Scientist: The target is CowN, the N(2)-fixation sustaining protein from Pseudomonadota.

Target sequence: MSQDQDNTATDRYVSFIGIECDRNAERIVGFIERLAKGPASDNAYWQAFLEKIEKSRSGDTATGDALFLVHSHINLIRDLFEEYDDEEAMALLEKVEIECC

Starting binder: SPFAPLEEIHKRIKALGKGFDPSLIEEAERRLEEVRDAIGDEELFEAFKKLIEKAKRKLSRSIFVRALYMIGQHAEGASAEKVLRRAKMILAQ

Backbone model:
């Protein structure tokens, strides 16, 4: 099958620089959610982070969006991914830091 | 696209990895003035300008890259209200 590309039929694939940042930030949140609901489920810091994400998704404009939250917590997110040796998450976080933060 | 020079600046920042070339901020200031009419919304233009000026004062790669991201969102059609709210949140930090 042709992989001409990223399925450019929708507006989320047409980006000057911004659509990838939001999408990749949501992917970072997905990695955090998986760890925080699994091996880090007893970690109060990450449970509080998940609550911020929920507020953001429910439309709370004072909380900021996923990219804002990833940026503001980026060093601790890096520590989390390193603690659990999640190579895919670490690579994506590096990309997000360089391109979006 | 009138915003292409700003997109090129973002590509140059990406090529430096975590490195930083502050002269790119000054170039972005000039390119932002050139697209004032294309932005159309004066409050949004001023918010972008303040972000770039803050990045210059702080020599902050982070603020600069975030400003370029928001300019790009506007260039791709994101609502001025949404982009302005994001910009103000960063300026308030």
């Amino acid at each position: 099958m042709s992989q001409d590309q990223d399925n450019t039929a929708t507006d989320r694939y047409v980006s000057f620089i911004g659509i990838e940042c939001d999408r990749n930030a949501e992917r970072i949140v997905g990695f955090i959610e998986r760890l925080a609901k699994g091996p880090a489920s007893d970690n109060a810091y990450w449970q509080a982070f998940l609550e911020k994400i929920e507020k953001s998704r429910s439309g709370d404009t004072a909380t900021g969006d996923a990219l804002f939250l990833v940026h503001s917590h980026i060093n601790l997110i890096r520590d989390l991914f390193e603690e659990y040796d999640d190579e895919e998450a670490m690579a994506l976080l590096e990309k997000v830091e360089i391109e979006c933060c | 696209s009138p915003f292409a020079p700003l997109e090129e600046i973002h590509k140059r920042i990406k090529a430096l990895g975590k490195g930083f070339d502050p002269s790119l901020i000054e170039e972005a200031e000039r390119r932002l003035e050139e697209v004032r009419d294309a932005i159309g919304d004066e409050e949004l233009f001023e918010a972008f300008k303040k972000l770039i000026e803050k990045a210059k004062r702080k020599l902050s790669r982070s603020i600069f890259v975030r400003a370029l991201y928001m300019i790009g969102q506007h260039a791709e059609g994101a609502s001025a209200e949404k982009v302005l709210r994001r910009a103000k949140m960063i300026l308030a930090q």

Colleague: All the structures and binding effects we discuss are computed predictions, not measurements.

Scientist: The first trial is H10->V, in the binder's helix 1. What happens?

Colleague: H10 hydrogen-bonds to the backbone of target E99. With valine, the design is far less likely to bind, by the model, and has no reliable placement on CowN. Valine's short side chain cannot make that bond, which may be why. The starting design remains our reference, the best so far.

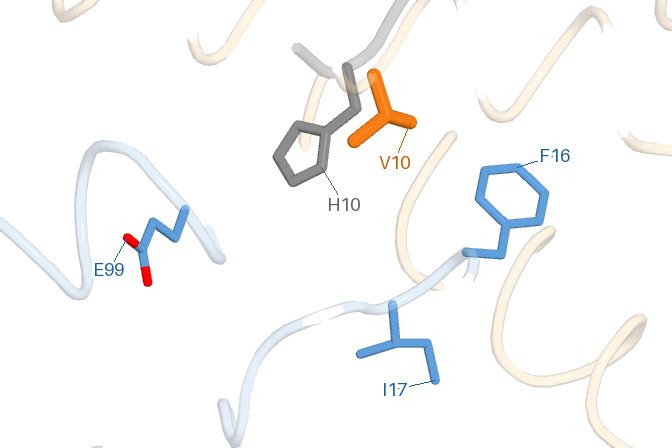
H10->V, with the old side chain in gray, the new one in orange and target F16, I17 and E99 in blue. Throughout, dashed lines are the polar contacts of just the one model drawn; the text counts only contacts that most of the models share.

Scientist: What about R86->Y with M89->L, in helix 5?

Colleague: R86 forms salt bridges with target D22 and D65, while M89 rests against target G64 and F68. The model makes this variant less likely to bind than the reference. Tyrosine lies against D65 and F68, leucine keeps only F68, and binder Y69 stops packing against D22. Losing the charge pairs is a plausible cause, though the substitutions aren't separated.

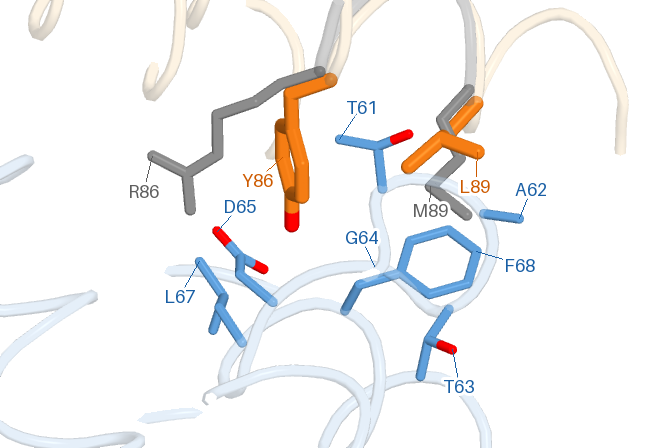
R86->Y and M89->L near target G64, D65, L67 and F68.

Scientist: And K18->W, in a binder loop?

Colleague: K18 pairs with target E94 and E97 and lies along E97, close to the like charge of target R78. Binding becomes far less likely, by the model, and no dependable arrangement emerges. A bulky, neutral ring probably cannot replace a positive charge beside those acids.

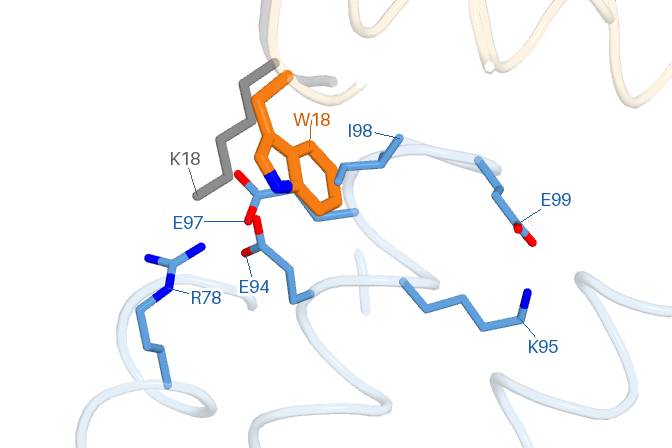
K18->W laid onto the reference pose, near target R78, E94 and E97.

Scientist: Suppose L6->Y in helix 1 comes with Y69->E in helix 4?

Colleague: L6 only grazes target F16, whereas Y69 sits against target C21, D22 and L67 and hydrogen-bonds to D22. This pair is predicted to be far less likely to bind, with no settled complex. I suspect Y69->E, which removes a ring and puts an acid near D22, but either substitution could contribute.

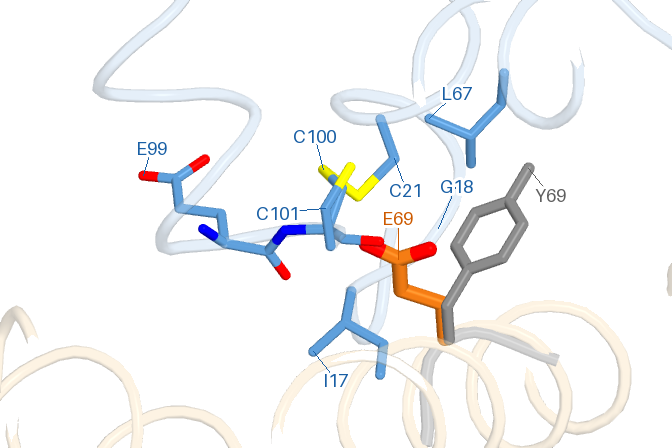
Y69->E laid onto the reference pose, near target C21, L67 and C100.

Scientist: How does E7->D fare, in helix 1?

Colleague: E7 leans on target F16. By the model, the aspartate version is far more likely to bind, and it becomes the reference. D7 touches both F16 and I17 in that target loop, while binder Q73 loses its hydrogen bond to target D22. The shorter acid may fit more comfortably in this design, but the contacts hardly explain so large a gain.

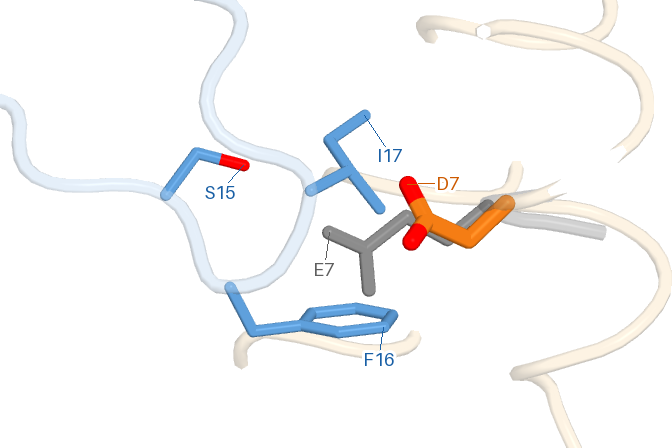
E7->D beside target S15, F16 and I17.

Scientist: With D7 in place, what does S62->R do in helix 4?

Colleague: S62 hydrogen-bonds to target H71 and the backbone of target C101. Arginine leaves the design far less likely to bind, and the model cannot place it with any certainty. The site probably suits a small polar group and lacks room for a long one.

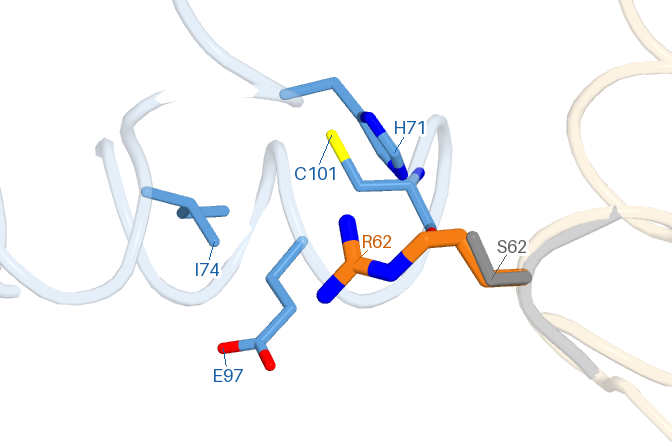
S62->R laid onto the reference pose, near target H71, I74, E97 and C101.

Scientist: And Q73->L, farther along that helix?

Colleague: Q73 now only brushes target D22. The leucine variant is more likely to bind, by the model, and takes over as the reference. L73 also just brushes D22, so the contacts offer no explanation. Leucine's preference for helices might help steady this segment.

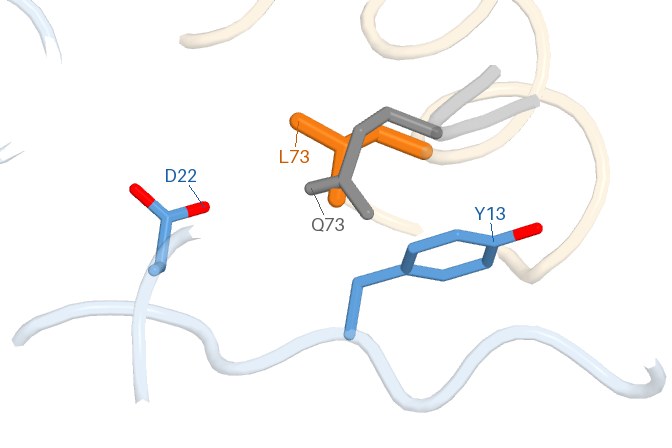
Q73->L with target Y13 and D22.

Scientist: What comes of H10->Y together with K14->I, in helix 1?

Colleague: In the reference, H10 touches target I19 and bonds to the backbone of target E99, while K14 lies against E99. The model finds the pair more likely to bind, so both are carried forward. Y10 preserves the histidine's contacts, and I14 meets I19 as well as E99. Binder K18 gains packing against target E97, and binder V65 loses target C101. More nonpolar cover for I19 may help, though neither substitution can be credited alone.

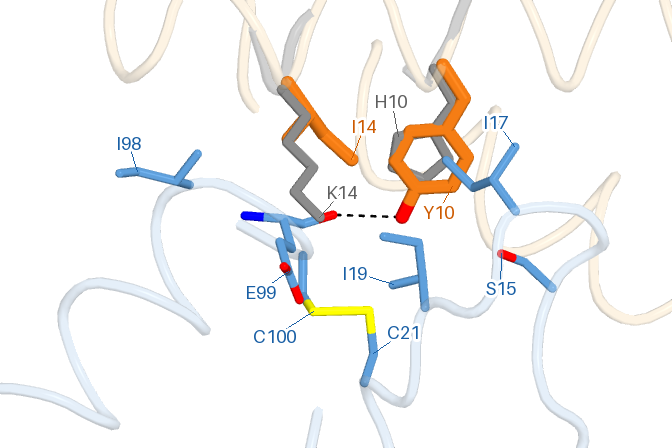
H10->Y and K14->I near target I17, I19 and E99.

Scientist: What about D7->E with M89->R?

Colleague: D7 contacts target F16, and M89 lies over target G64 and F68. Compared with the reference, this is far less likely to bind, by the model, and it finds no convincing position. Undoing the earlier aspartate could hurt, as could putting a charge against the F68 ring. This trial cannot tell them apart.

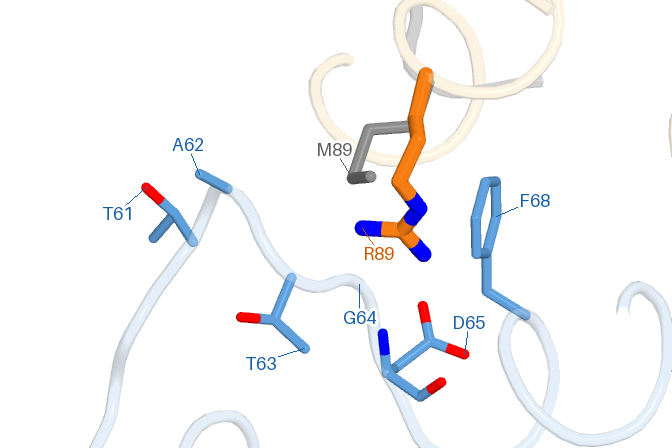
M89->R laid onto the reference pose, near target G64, D65 and F68.

Scientist: How does the design respond to R66->Q, in helix 4?

Colleague: R66 both rests against target H71 and hydrogen-bonds to it. Glutamine makes binding less likely in the prediction. It still touches H71 but loses the bond, suggesting that arginine's reach and hydrogen-bond donors are useful here.

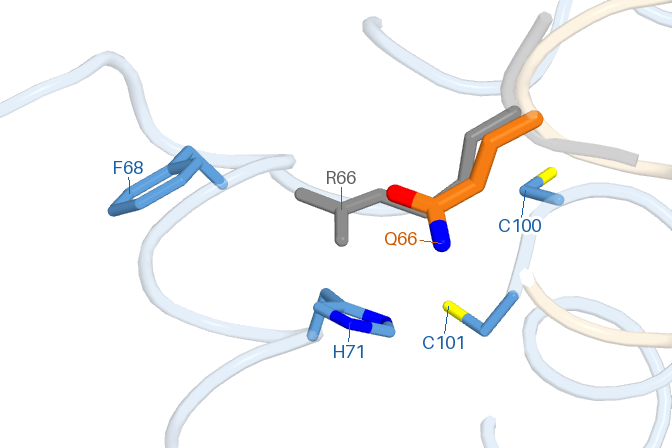
R66->Q beside target F68, H71, C100 and C101.

Scientist: And if K18->R and R66->K are combined?

Colleague: K18 holds the salt bridges to target E94 and E97, and R66 engages target H71. By the model, this design is far less likely to bind. It sits differently on CowN, with R18 making no consistent contact and K66 touching target P39 and pairing with target D42. Keeping the charges is apparently not enough, so shape probably matters at one or both positions.

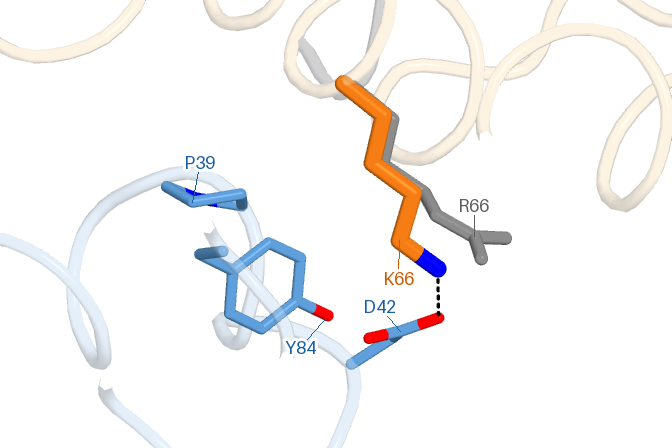
R66->K with the old binder laid onto the new pose, near target P39, D42 and Y84.

Scientist: What does R61->I do, in helix 4?

Colleague: R61 lies along target I98 and hydrogen-bonds to its backbone. The isoleucine variant comes out far less likely to bind, with no trustworthy predicted complex. Isoleucine offers nonpolar surface, but it presumably lacks the reach, and its side chain cannot supply the bond.

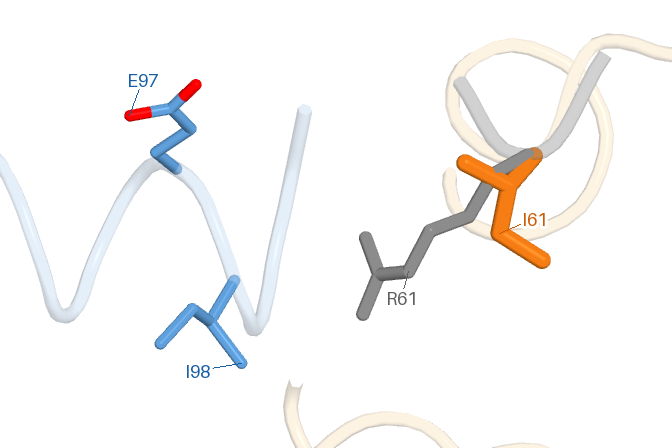
R61->I laid onto the reference pose, beside target E97 and I98.

Scientist: Suppose D7->E is paired with I90->R, in helix 5?

Colleague: D7 sits against target F16, and I90 skims target F68. The model rates this about as likely to bind as the reference, which stays. E7 touches target F16 and I17 and bonds to the I17 backbone, while R90 grazes target H71. Binder R66 trades its packing on H71 for target L67 and a bond to the backbone of target C100. Glutamate at position 7 is thus tolerated in this setting, which casts more suspicion on M89->R in the earlier pair.

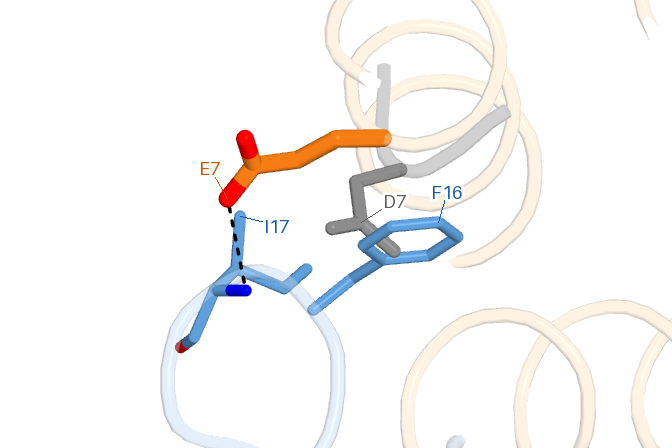
D7->E beside target F16 and I17.

Scientist: What about E76->K in helix 4, with M89->L?

Colleague: E76 rests on target F16, and M89 on target G64 and F68. The predicted likelihood of binding is essentially unchanged, and neither substitution is kept. K76 still meets F16, L89 retains F68, and binder D7 adds contact with target S15 and a bond to the F16 backbone. Leucine seems acceptable at 89, pointing to R86->Y as the likelier problem in the second trial.

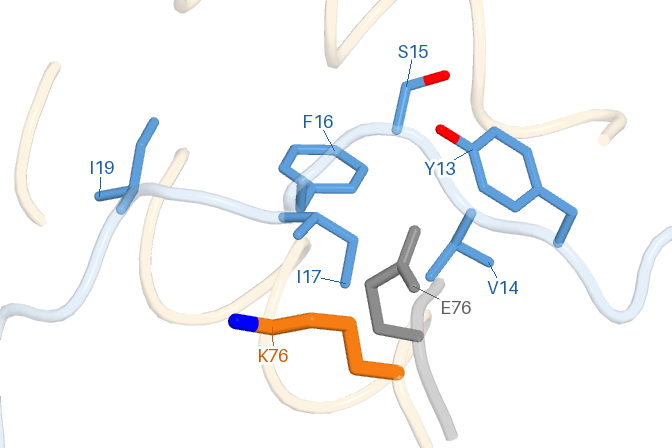
E76->K near target V14, S15, F16 and I17.

Scientist: And K18->Q with R66->A?

Colleague: These replace the lysine that pairs with target E94 and E97 and the arginine that bonds to target H71. The result is less likely to bind, by the model. Q18 has only glancing contact with target E94, E97 and I98, as does A66 with target H71 and C100. Binder R61 gains a bond to the E97 backbone, and binder V65 reaches target E99 and C101, but these apparently do not make up for the lost polar contacts.

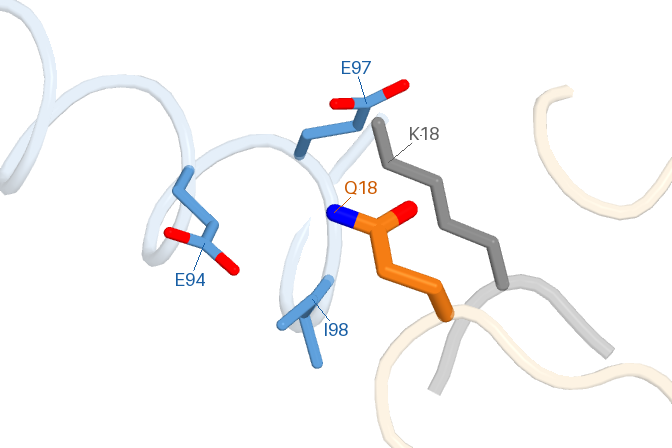
K18->Q with target E94, E97 and I98.

Scientist: How do E76->F and R86->K do together?

Colleague: E76 touches target F16, and R86 bridges target D22 and D65. The model judges the combination far less likely to bind. Yet K86 keeps both salt bridges, and F76 spreads across target V14, S15, F16 and I19. The contacts don't explain the drop or show which substitution causes it.

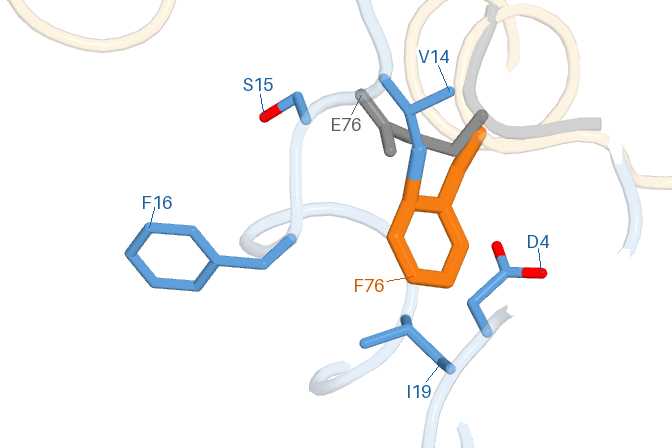
E76->F with the old binder laid onto the new pose, near target V14, S15, F16 and I19.

Scientist: What about E76->A alone?

Colleague: That removes the glutamate lying against target F16. Binding is about as likely as before, by the model, so the reference stands. A76 makes just a faint contact with target V14, which suggests the glutamate contributes little overall.

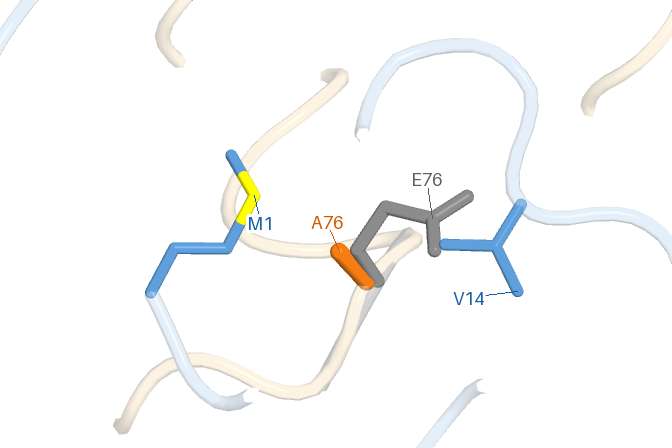
E76->A with the old binder laid onto the new pose, near target M1 and V14.

Scientist: And Q93->V, at the binder's C terminus?

Colleague: Q93 sits against target F68. With valine, the design is predicted to be less likely to bind. V93 still touches F68, but binder M89 loses contact with target G64. The branched side chain may shift the packing nearby.

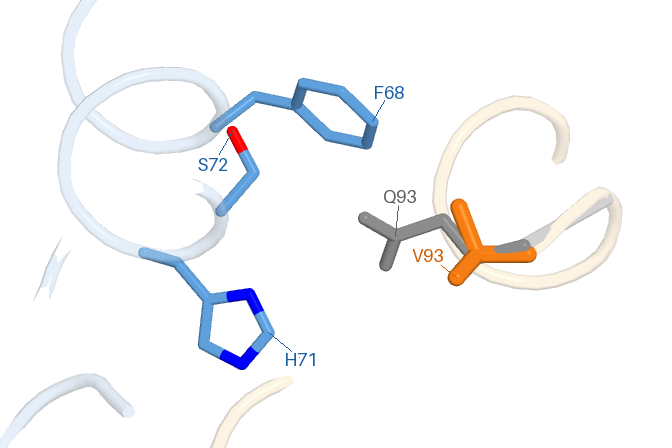
Q93->V beside target F68, H71 and S72.

Scientist: What happens with R86->L?

Colleague: R86 supplies the salt bridges to target D22 and D65. By the model, leucine makes the design far less likely to bind, and no well-defined complex results. This substitution comes alone, so it gives the clearest support for the idea that those acids need a positive partner.

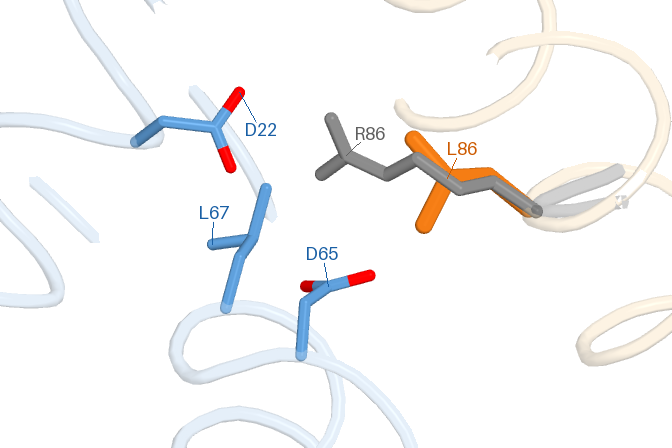
R86->L laid onto the reference pose, near target D22, D65 and L67.

Scientist: Which design ranks best overall?

Colleague: The one carrying E7->D, H10->Y, K14->I and Q73->L. It is far more likely to bind than the starting design, by the model, and its interface is predicted with confidence.

Final sequence: SPFAPLDEIYKRIIALGKGFDPSLIEEAERRLEEVRDAIGDEELFEAFKKLIEKAKRKLSRSIFVRALYMIGLHAEGASAEKVLRRAKMILAQ

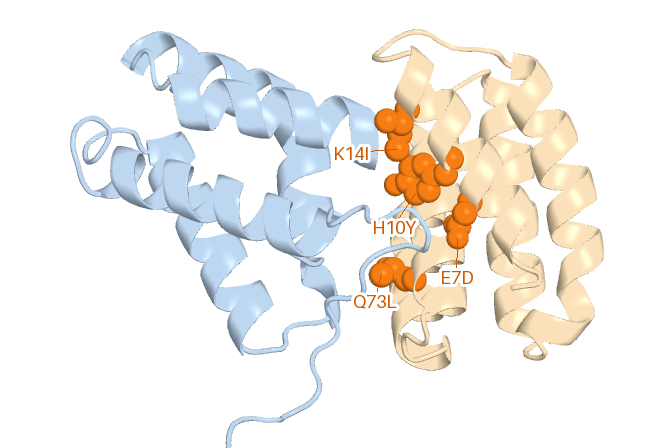
The whole final complex, with the target in pale blue, the binder in pale orange and the side chains that differ from the start as orange spheres.

Scientist: So what does CowN want from a binder?

Colleague: The predictions favor positive side chains at two acidic patches: binder K18 at target E94 and E97, and binder R86 at target D22 and D65. Along helix 4, they favor a long donor, R61, at the backbone of target I98, and a small polar S62 alongside R66 at target H71. Binder V65 covers target C100, and Y69 lays its ring against target I19, C21 and L67 while bonding to target D22.

In helix 1, the favored combination is Y10 and I14, covering target I19 and keeping the bond to the backbone of target E99. Aspartate at binder position 7 suits target F16, although its advantage over glutamate seems to depend on the surrounding sequence. Binder M89 and Q93 cover target F68. Leucine is preferred to glutamine at binder position 73 despite little contact, and position 76 tolerates alanine.

The predictions argue against removing the binder's charge at 18 or 86, putting a long side chain at 62, or replacing the hydrogen-bonding residues at 10, 61 and 66 with ones that lose those bonds. Valine at 93 also ranks lower. An acid at 69, arginine at 89, phenylalanine at 76 and swaps between lysine and arginine at 18, 66 or 86 all deserve caution, though that evidence comes only from paired substitutions.